# An antibody Fv against a helix-turn-helix protein

The target is a helix-turn-helix type 11 domain-containing protein from Lachnospiraceae.

Target sequence: MDTAHRRMEIISILSVKRHITSRELAWELGVTMCTIHHDIFVLSFDYPIYTKPGCCGGVFITENYKPYTTCITSFLHYNK

Starting Fv, with VH and VL each numbered sequentially: VH: QVQLVQSGAEVKKPGSSVKVSCKASGGSLDLRYLSWVRQAPGQGLEWMGSIRLRIGVINYAQKFQGRVTITADESTSTAYMELSSLRSEDTAVYYCARWTDDDAGHWGQGTLVTVSS VL: DIQMTQSPSSVSASVGDRVTITCRASQGIIFFLNWYQQKPGKAPKLLIYAAYFLQSGVPSRFSGSGSGTDFTLTISSLQPEDFATYYCQQIQRGGTFGQGTKVEIK

Backbone model:
Amino acid sequence: MDTAHRRMEIISILSVKRHITSRELAWELGVTMCTIHHDIFVLSFDYPIYTKPGCCGGVFITENYKPYTTCITSFLHYNK
Amino acid sequence: QVQLVQSGAEVKKPGSSVKVSCKASGGSLDLRYLSWVRQAPGQGLEWMGSIRLRIGVINYAQKFQGRVTITADESTSTAYMELSSLRSEDTAVYYCARWTDDDAGHWGQGTLVTVSS
Amino acid sequence: DIQMTQSPSSVSASVGDRVTITCRASQGIIFFLNWYQQKPGKAPKLLIYAAYFLQSGVPSRFSGSGSGTDFTLTISSLQPEDFATYYCQQIQRGGTFGQGTKVEIK
Repeated sequence: MDTAHRRMEIISILSVKRHITSRELAWELGVTMCTIHHDIFVLSFDYPIYTKPGCCGGVFITENYKPYTTCITSFLHYNK
Repeated sequence: QVQLVQSGAEVKKPGSSVKVSCKASGGSLDLRYLSWVRQAPGQGLEWMGSIRLRIGVINYAQKFQGRVTITADESTSTAYMELSSLRSEDTAVYYCARWTDDDAGHWGQGTLVTVSS
Repeated sequence: DIQMTQSPSSVSASVGDRVTITCRASQGIIFFLNWYQQKPGKAPKLLIYAAYFLQSGVPSRFSGSGSGTDFTLTISSLQPEDFATYYCQQIQRGGTFGQGTKVEIK
């Protein structure tokens, strides 16, 4: 899975779960936590992503985000 | 390569306003994340505010809340920063800086704003 | 606003020395941290983003480390062109900078 597809998959996962840890994302996508951190950093410019430290922390997307824009179109296109 | 070109130097009187422009040119005009940062003579970098155009979010530094307005015009690929109620301590070089997918943060050349009577 | 405390404020070192600059955030920022180099009369230049990642075209003697609240920029072997002021910046909430560290060549 190339970088662009991996980043869209991260948005898809967050759109469903609303919250996930960086470790869980690394496990699900078969990459390192460093790779996930890089992806989240870049995605944060275009998506309402935030993070919280600590045991109840992780990666979050704002509850009002609706993925019916470019990332949804790309996701549906690839999965058909 | 993409360049950020800022408007020219300005001399202003106390109590007035200044509006500095920042235009993306020379390549892709993706203004996803753009920040305004200033630097007074002999001082460090001071963040003023940022705009994330794609999600429509603007954040202002608490120090400048109420005096600074950040706007963007996507049709001209130009961002603006307006600072009102100018004082002598607002004398500084004002920079715009942006970030795009997997690219380096790009900085404009800076705009010197001098506030004097 | 998240405060960024940088140390030292200046360092005097010889060519070839290892230089370490630290930055502490008032709140956890995990990996939303950038490092910049600024030479007199120039705009800042991005060196490191997301705490760890070297910007394209930046020499490999620069590296970043840390997480949470404590971060480090390391220059493994100082060169004459590294005479500059260095800033950290958090971008988790807003974009606050540290006060800067001036690196002077002896």

All structures and changes in binding described here are computed predictions, untested by experiment.

## 1. VH Tyr33 to Leu, VL Gly28 to Arg

Of the starting design and this candidate, the better predicted binder is the starting design, which remains the incumbent. Its VH Tyr33 rests against target Phe45, while VL Gly28 grazes target Pro53. The candidate cannot be placed reliably, so its contacts offer no explanation.

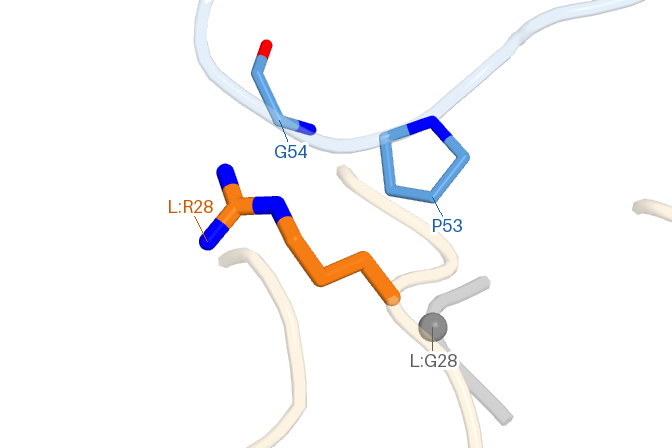
VL Gly28 to Arg near target Pro53 and Gly54, with the old residue gray, the new orange and the target blue. Here and below, any dashes link polar atoms that lie close in one sampled model; only those that persist from model to model count as bonds in the text.

## 2. VL Ile30 to Asp, VL Phe32 to Trp

Modelling suggests that these CDR-L1 substitutions enhance recognition, and both are kept. VL Asp30 trades packing against target Thr51, Lys52 and Pro53 for a hydrogen bond to Thr51. VL Trp32 retains contact with target Phe41, Ser44 and Thr51, reaches Ile40 and also hydrogen-bonds to Thr51. The pose shifts and VL Ile91 leaves target Phe45, a cost that the larger ring and new bonds may outweigh.

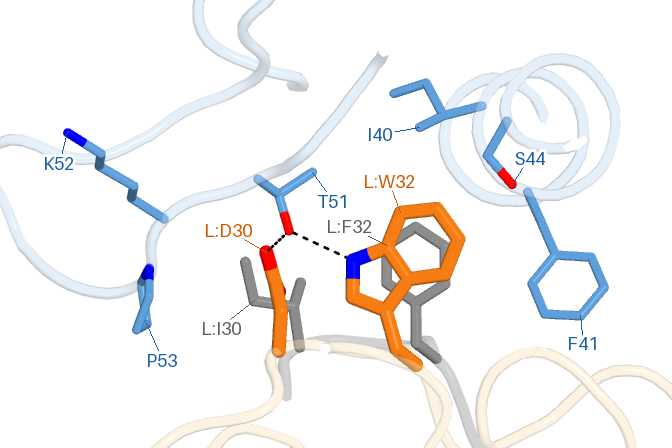
VL Ile30 to Asp and Phe32 to Trp, with target Ile40, Phe41 and Thr51.

## 3. VL Phe31 to Leu, VL Asn34 to Asp

Introduced into the incumbent, this pair is predicted to impair binding severely. VL Phe31 lies against target His37, Ile40 and Thr51, and VL Asn34 skims target Phe41. No dependable pose emerges, so the lost ring and the new charge near a hydrophobic residue are only possible causes.

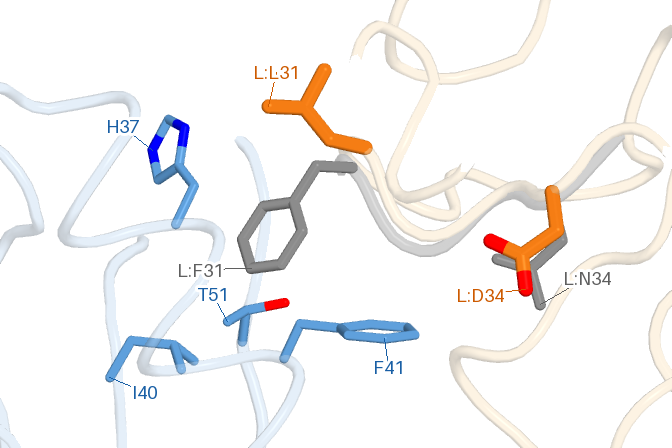
VL Phe31 to Leu and Asn34 to Asp, with target His37, Ile40 and Phe41.

## 4. VH Arg32 to Gly, VL Ile91 to Val

The computed consequence is better binding, and the candidate becomes the incumbent. VH residue 32 exchanges its salt bridge with target Asp46 for a backbone hydrogen bond, while VL Val91 preserves contact with target Phe41. VH Tyr33 gains a backbone bond with target Phe45, and VH Arg52 and Arg54 engage target Tyr47 as VH Ile55 withdraws from it. Glycine may let the CDR-H1 backbone settle closer, though neither substitution is tested alone.

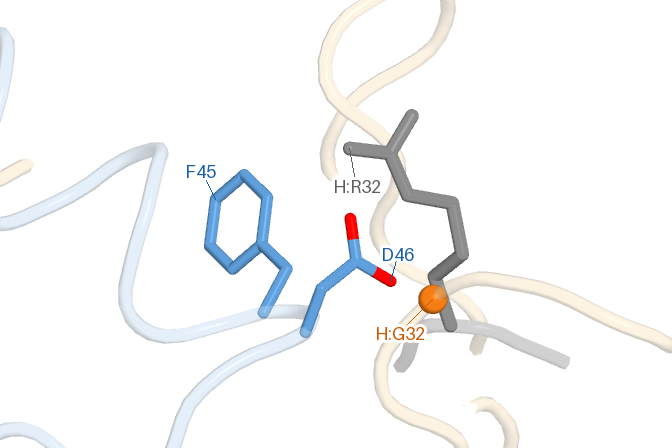
VH Arg32 to Gly beside target Phe45 and Asp46.

## 5. VH Arg52 to Met, VL Tyr52 to Lys

Predicted binding improves over the incumbent, and both substitutions carry forward. In CDR-H2, Met52 gives up arginine's hydrogen bonds to the target backbone at Ser44 and Tyr47 and lies along Asp46, Tyr47 and Pro48. VH Leu31 also meets target Asp46. A flexible nonpolar chain plausibly suits the tyrosine and proline rings. VL residue 52 remains marginal to target Cys34 and His37, but may contribute.

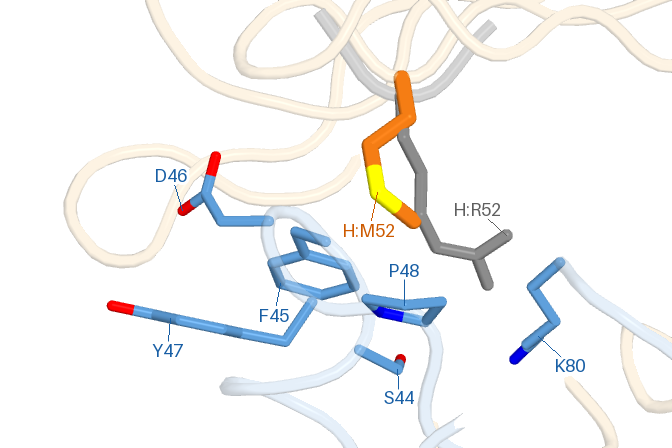
VH Arg52 to Met along target Ser44 through Pro48.

## 6. VH Tyr33 to His, VL Asp30 to Trp

For this Fv, the pair is expected to hinder binding greatly. VH His33 still meets target Phe45. VL Trp30 spreads over target Thr51, Gly58 and Val59, but the hydrogen bond to Thr51 disappears, as does VL Phe31's contact there. The added bulk may not repay these losses, and the more polar histidine may suit the target's phenyl ring poorly.

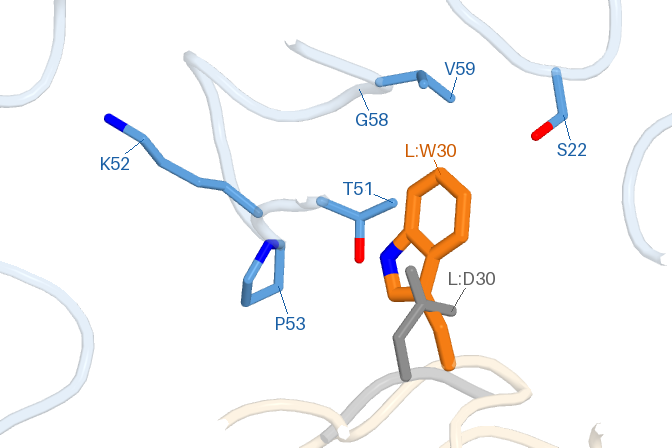
VL Asp30 to Trp, with target Thr51, Gly58 and Val59.

## 7. VL Tyr49 to Arg, VL Arg93 to Lys

Between incumbent and candidate, the incumbent is by far the better predicted binder. VL Tyr49, a framework residue, hydrogen-bonds to target His38 and packs against His38 and Phe41, whereas VL Arg93 has no persistent contact. Losing the tyrosine is the likelier cause, although the candidate's pose is too uncertain to confirm it.

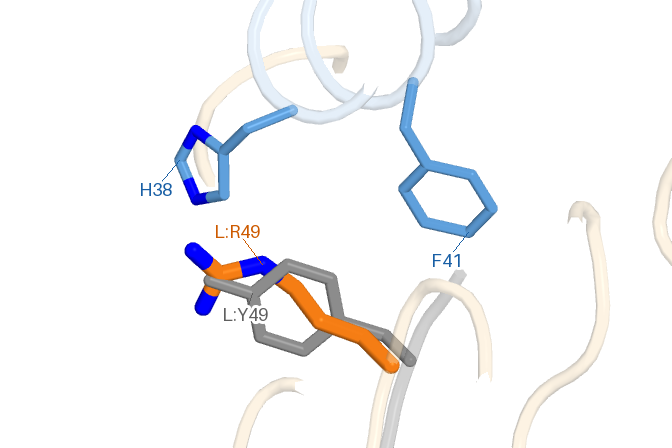
VL Tyr49 to Arg, superposed on the incumbent's pose, near target His38 and Phe41.

## 8. VH Thr100 to Phe, VL Gln92 to His

The model suggests that this pair hinders recognition. VL Gln92 hydrogen-bonds to the backbone of target Thr51, a residue that histidine merely brushes. VH Phe100, like threonine, scarcely reaches target Phe45. The lost bond may matter more than the gains elsewhere, which include a salt bridge from VH Asp102 to target Arg7.

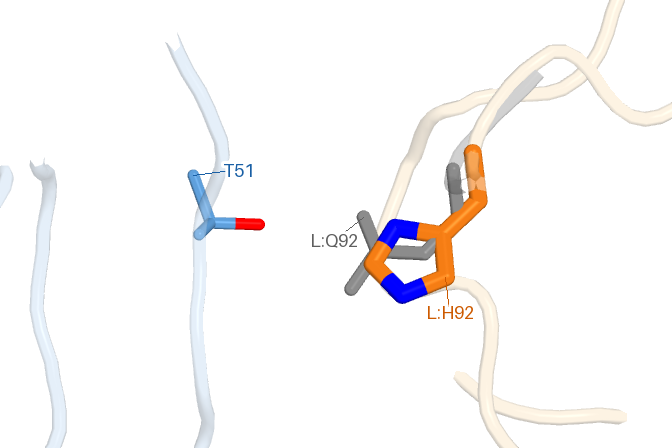
VL Gln92 to His beside target Thr51.

## 9. VL Val91 to Gly, VL Gln92 to Met

Placed in CDR-L3, these substitutions sharply impair predicted binding. Glycine forfeits valine's contact with target Phe41. Methionine reaches target Tyr50 but lacks the amide that bonded to the Thr51 backbone, and VH Arg54 loses its packing against target Asp46. The loop appears to surrender both a hydrophobic and a polar anchor.

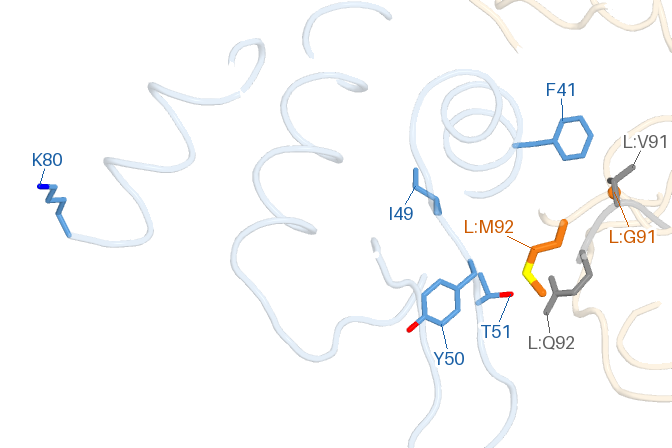
VL Val91 to Gly and Gln92 to Met, with target Phe41, Tyr50 and Thr51.

## 10. VL Trp32 to Phe, VL Arg93 to Ser

The modelled result is much weaker binding. VL Phe32 keeps target Phe41 and Thr51 but loses Ile40, Ser44 and the hydrogen bond to Thr51, and the pose shifts. VL residue 93 has no lasting contact in either form, which points tentatively to the smaller ring and missing indole NH.

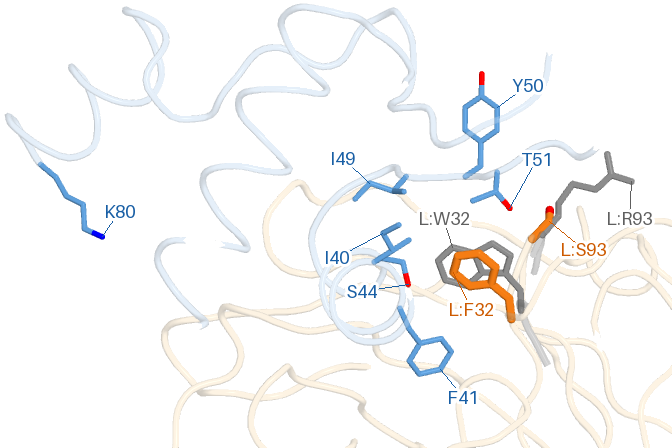
VL Trp32 to Phe and Arg93 to Ser, with target Ile40, Phe41, Ser44 and Thr51.

## 11. VH Ile55 to Arg, VL Phe31 to Pro

Computed binding deteriorates steeply against the incumbent. VH Arg55 leaves target Pro48 for Tyr47, Tyr65 and a bond to the Asp46 backbone, while VH Leu31 and Arg54 lose their hold on that aspartate. VL Pro31 retains target His37 and Ile40 but misses Phe41 and Thr51. The new contacts seem to come at the expense of established ones.

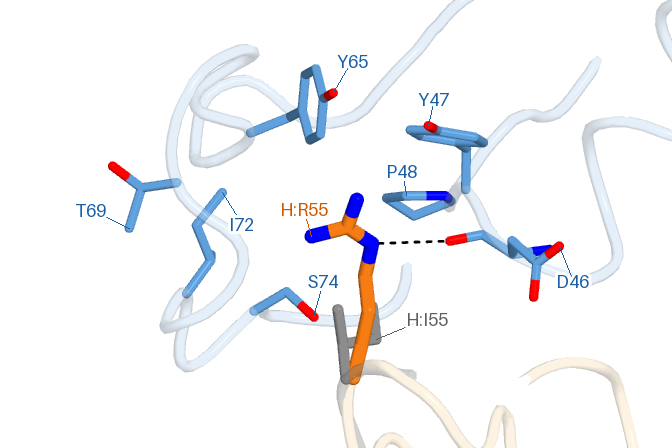
VH Ile55 to Arg, with the incumbent superposed on the new pose, near target Asp46, Tyr47 and Tyr65.

## 12. VL Phe31 to Val, VL Arg93 to Ser

In this binder, the pair is predicted to hinder binding strongly. VL Phe31 spans target His37, Ile40, Phe41 and Thr51, while VL Arg93 makes no stable contact. No trustworthy pose results, but leucine, proline and valine at VL 31 all accompany large losses, suggesting that the broad ring matters.

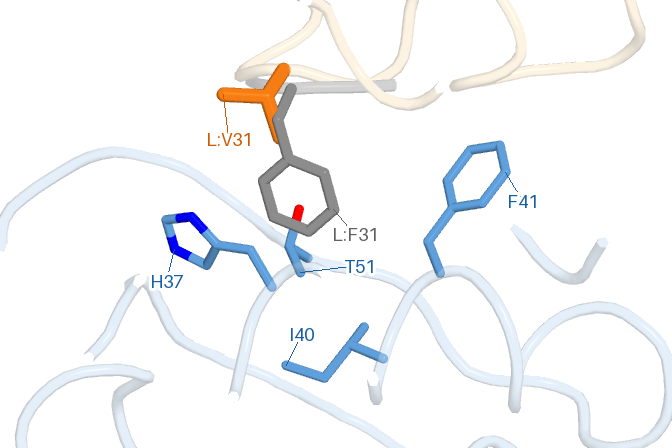
VL Phe31 to Val, superposed on the incumbent's pose, with target His37, Ile40, Phe41 and Thr51.

## 13. VH Gly32 to Leu, VH Tyr33 to Phe

Of the two designs, the incumbent is predicted to bind far better. VH Phe33 maintains contact with target Phe45, but VH Leu32 loses the backbone bond to target Asp46. The pose shifts, and VH Leu31, Met52 and Arg54 each give up an interaction. A side chain at VH 32 may obstruct the loop's close approach.

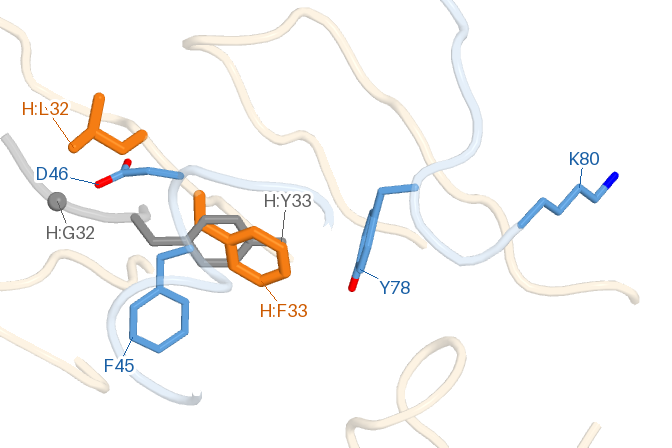
VH Gly32 to Leu and Tyr33 to Phe beside target Phe45 and Asp46.

## 14. VH Gly32 to Arg, VH Met52 to Lys

Calculation suggests that these substitutions weaken recognition. VH Arg32 restores the salt bridge to target Asp46 in place of the backbone bond. VH Lys52 bonds to the backbone of target Ser44 but abandons methionine's packing from Asp46 to Pro48, and the pose moves. Added positive charge seems a poor exchange for close fit.

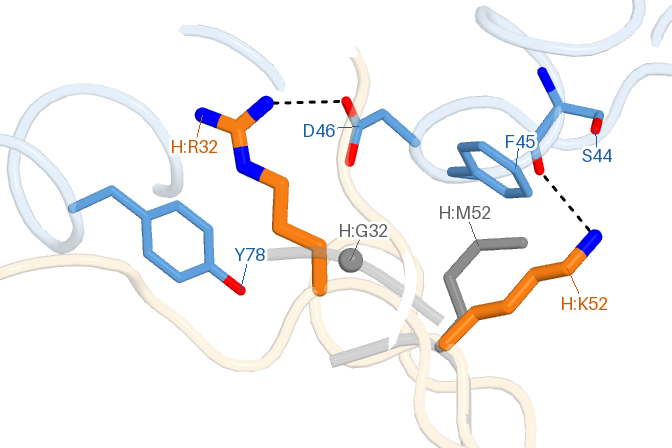
VH Gly32 to Arg and Met52 to Lys, with the incumbent superposed on the new pose, near target Ser44, Phe45 and Asp46.

## 15. VH Asp101 to Gly, VL Phe53 to His

When introduced together, these substitutions impair modelled binding. VH residue 101 stays at the fringe of target Val42 and Phe45, and VL His53 meets target Cys34 and His38 as phenylalanine does. The contacts do not explain the decline.

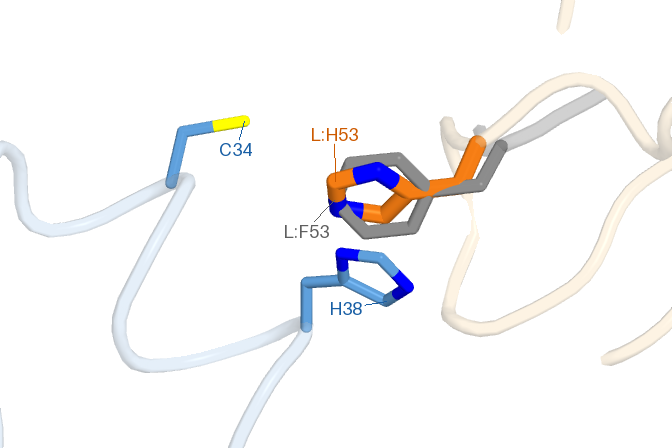
VL Phe53 to His beside target Cys34 and His38.

## 16. VH Tyr33 to Leu, VH Ala104 to Ile

The predicted effect is stronger binding, and the candidate replaces the incumbent. Both positions pack against target Phe45 before and after, and VH Leu33 adds a backbone-to-backbone hydrogen bond with it. Branched aliphatic chains may enclose the ring more snugly. The same leucine accompanies a loss in candidate 1, so the partner substitution or the surrounding sequence evidently matters.

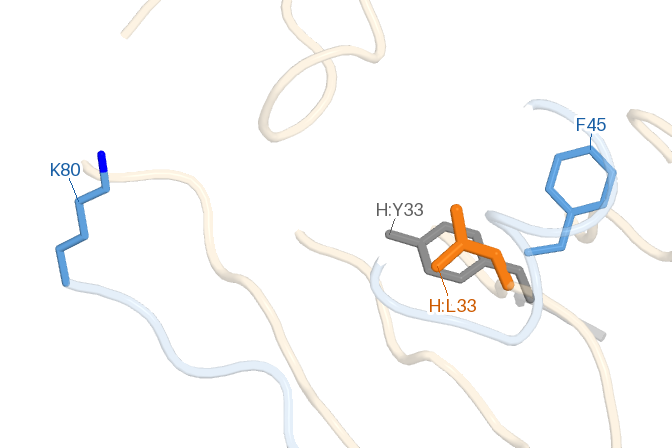
VH Tyr33 to Leu, with target Phe45 and Lys80.

## 17. VH Ile55 to Leu, VL Trp32 to Phe

Expected binding falls below the incumbent's. VH residue 55 trades a glancing touch on target Pro48 for packing against Tyr65. VL Phe32 again loses target Ile40, Ser44 and the hydrogen bond to Thr51 as the pose shifts. The parallel with candidate 10 strengthens the inference that tryptophan suits this site.

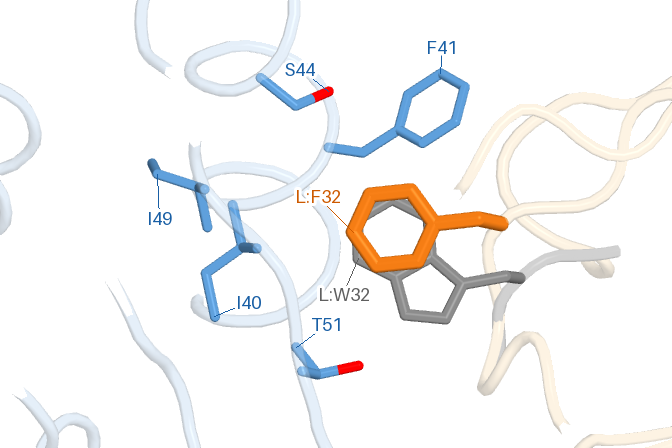
VL Trp32 to Phe, with target Ile40, Phe41, Ser44 and Thr51.

## What the target favors

Candidate 16 is the best overall, with a confidently modelled interface and far better predicted binding than the start. It carries VH Gly32, Leu33, Met52 and Ile104, and VL Asp30, Trp32, Lys52 and Val91.

Final sequence: VH: QVQLVQSGAEVKKPGSSVKVSCKASGGSLDLGLLSWVRQAPGQGLEWMGSIMLRIGVINYAQKFQGRVTITADESTSTAYMELSSLRSEDTAVYYCARWTDDDIGHWGQGTLVTVSS VL: DIQMTQSPSSVSASVGDRVTITCRASQGIDFWLNWYQQKPGKAPKLLIYAAKFLQSGVPSRFSGSGSGTDFTLTISSLQPEDFATYYCQQVQRGGTFGQGTKVEIK

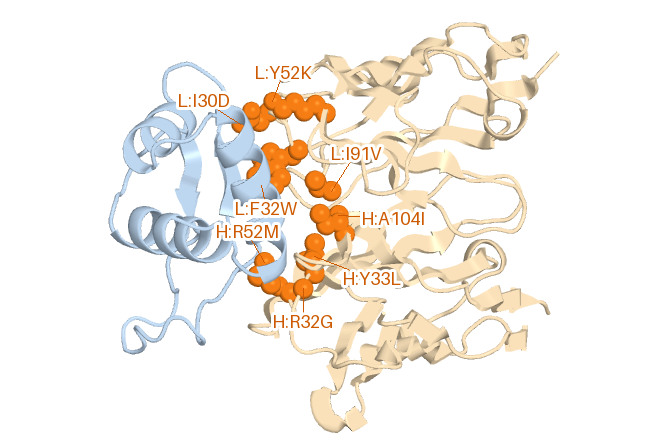
The final complex, with the target pale blue, the binder pale orange and the side chains that differ from the start as orange spheres.

The predictions favor aromatic coverage of the target helix from Cys34 to Phe41 by VL Phe31, Trp32, Tyr49 and Phe53, supported by the small nonpolar VL Ala50 and Val91. At target Thr51 they favor hydrogen-bonding partners, supplied by VL Asp30, Trp32 and Gln92.

Around target Phe45 they favor hydrophobic side chains, here VH Leu33, Met52, Trp99 and Ile104. Target Asp46 is best met by the backbone of VH Gly32, with VH Met52 and Arg54 lying along it and target Tyr47.

Because substitutions come in pairs, preferences at single positions remain inferences. Within that limit, the predictions argue against shrinking the rings at VL 31 and 32, removing hydrogen-bonding groups at VL 30 and 92, adding bulk at VH 32, or putting a positive charge at VH 52 or VL 49.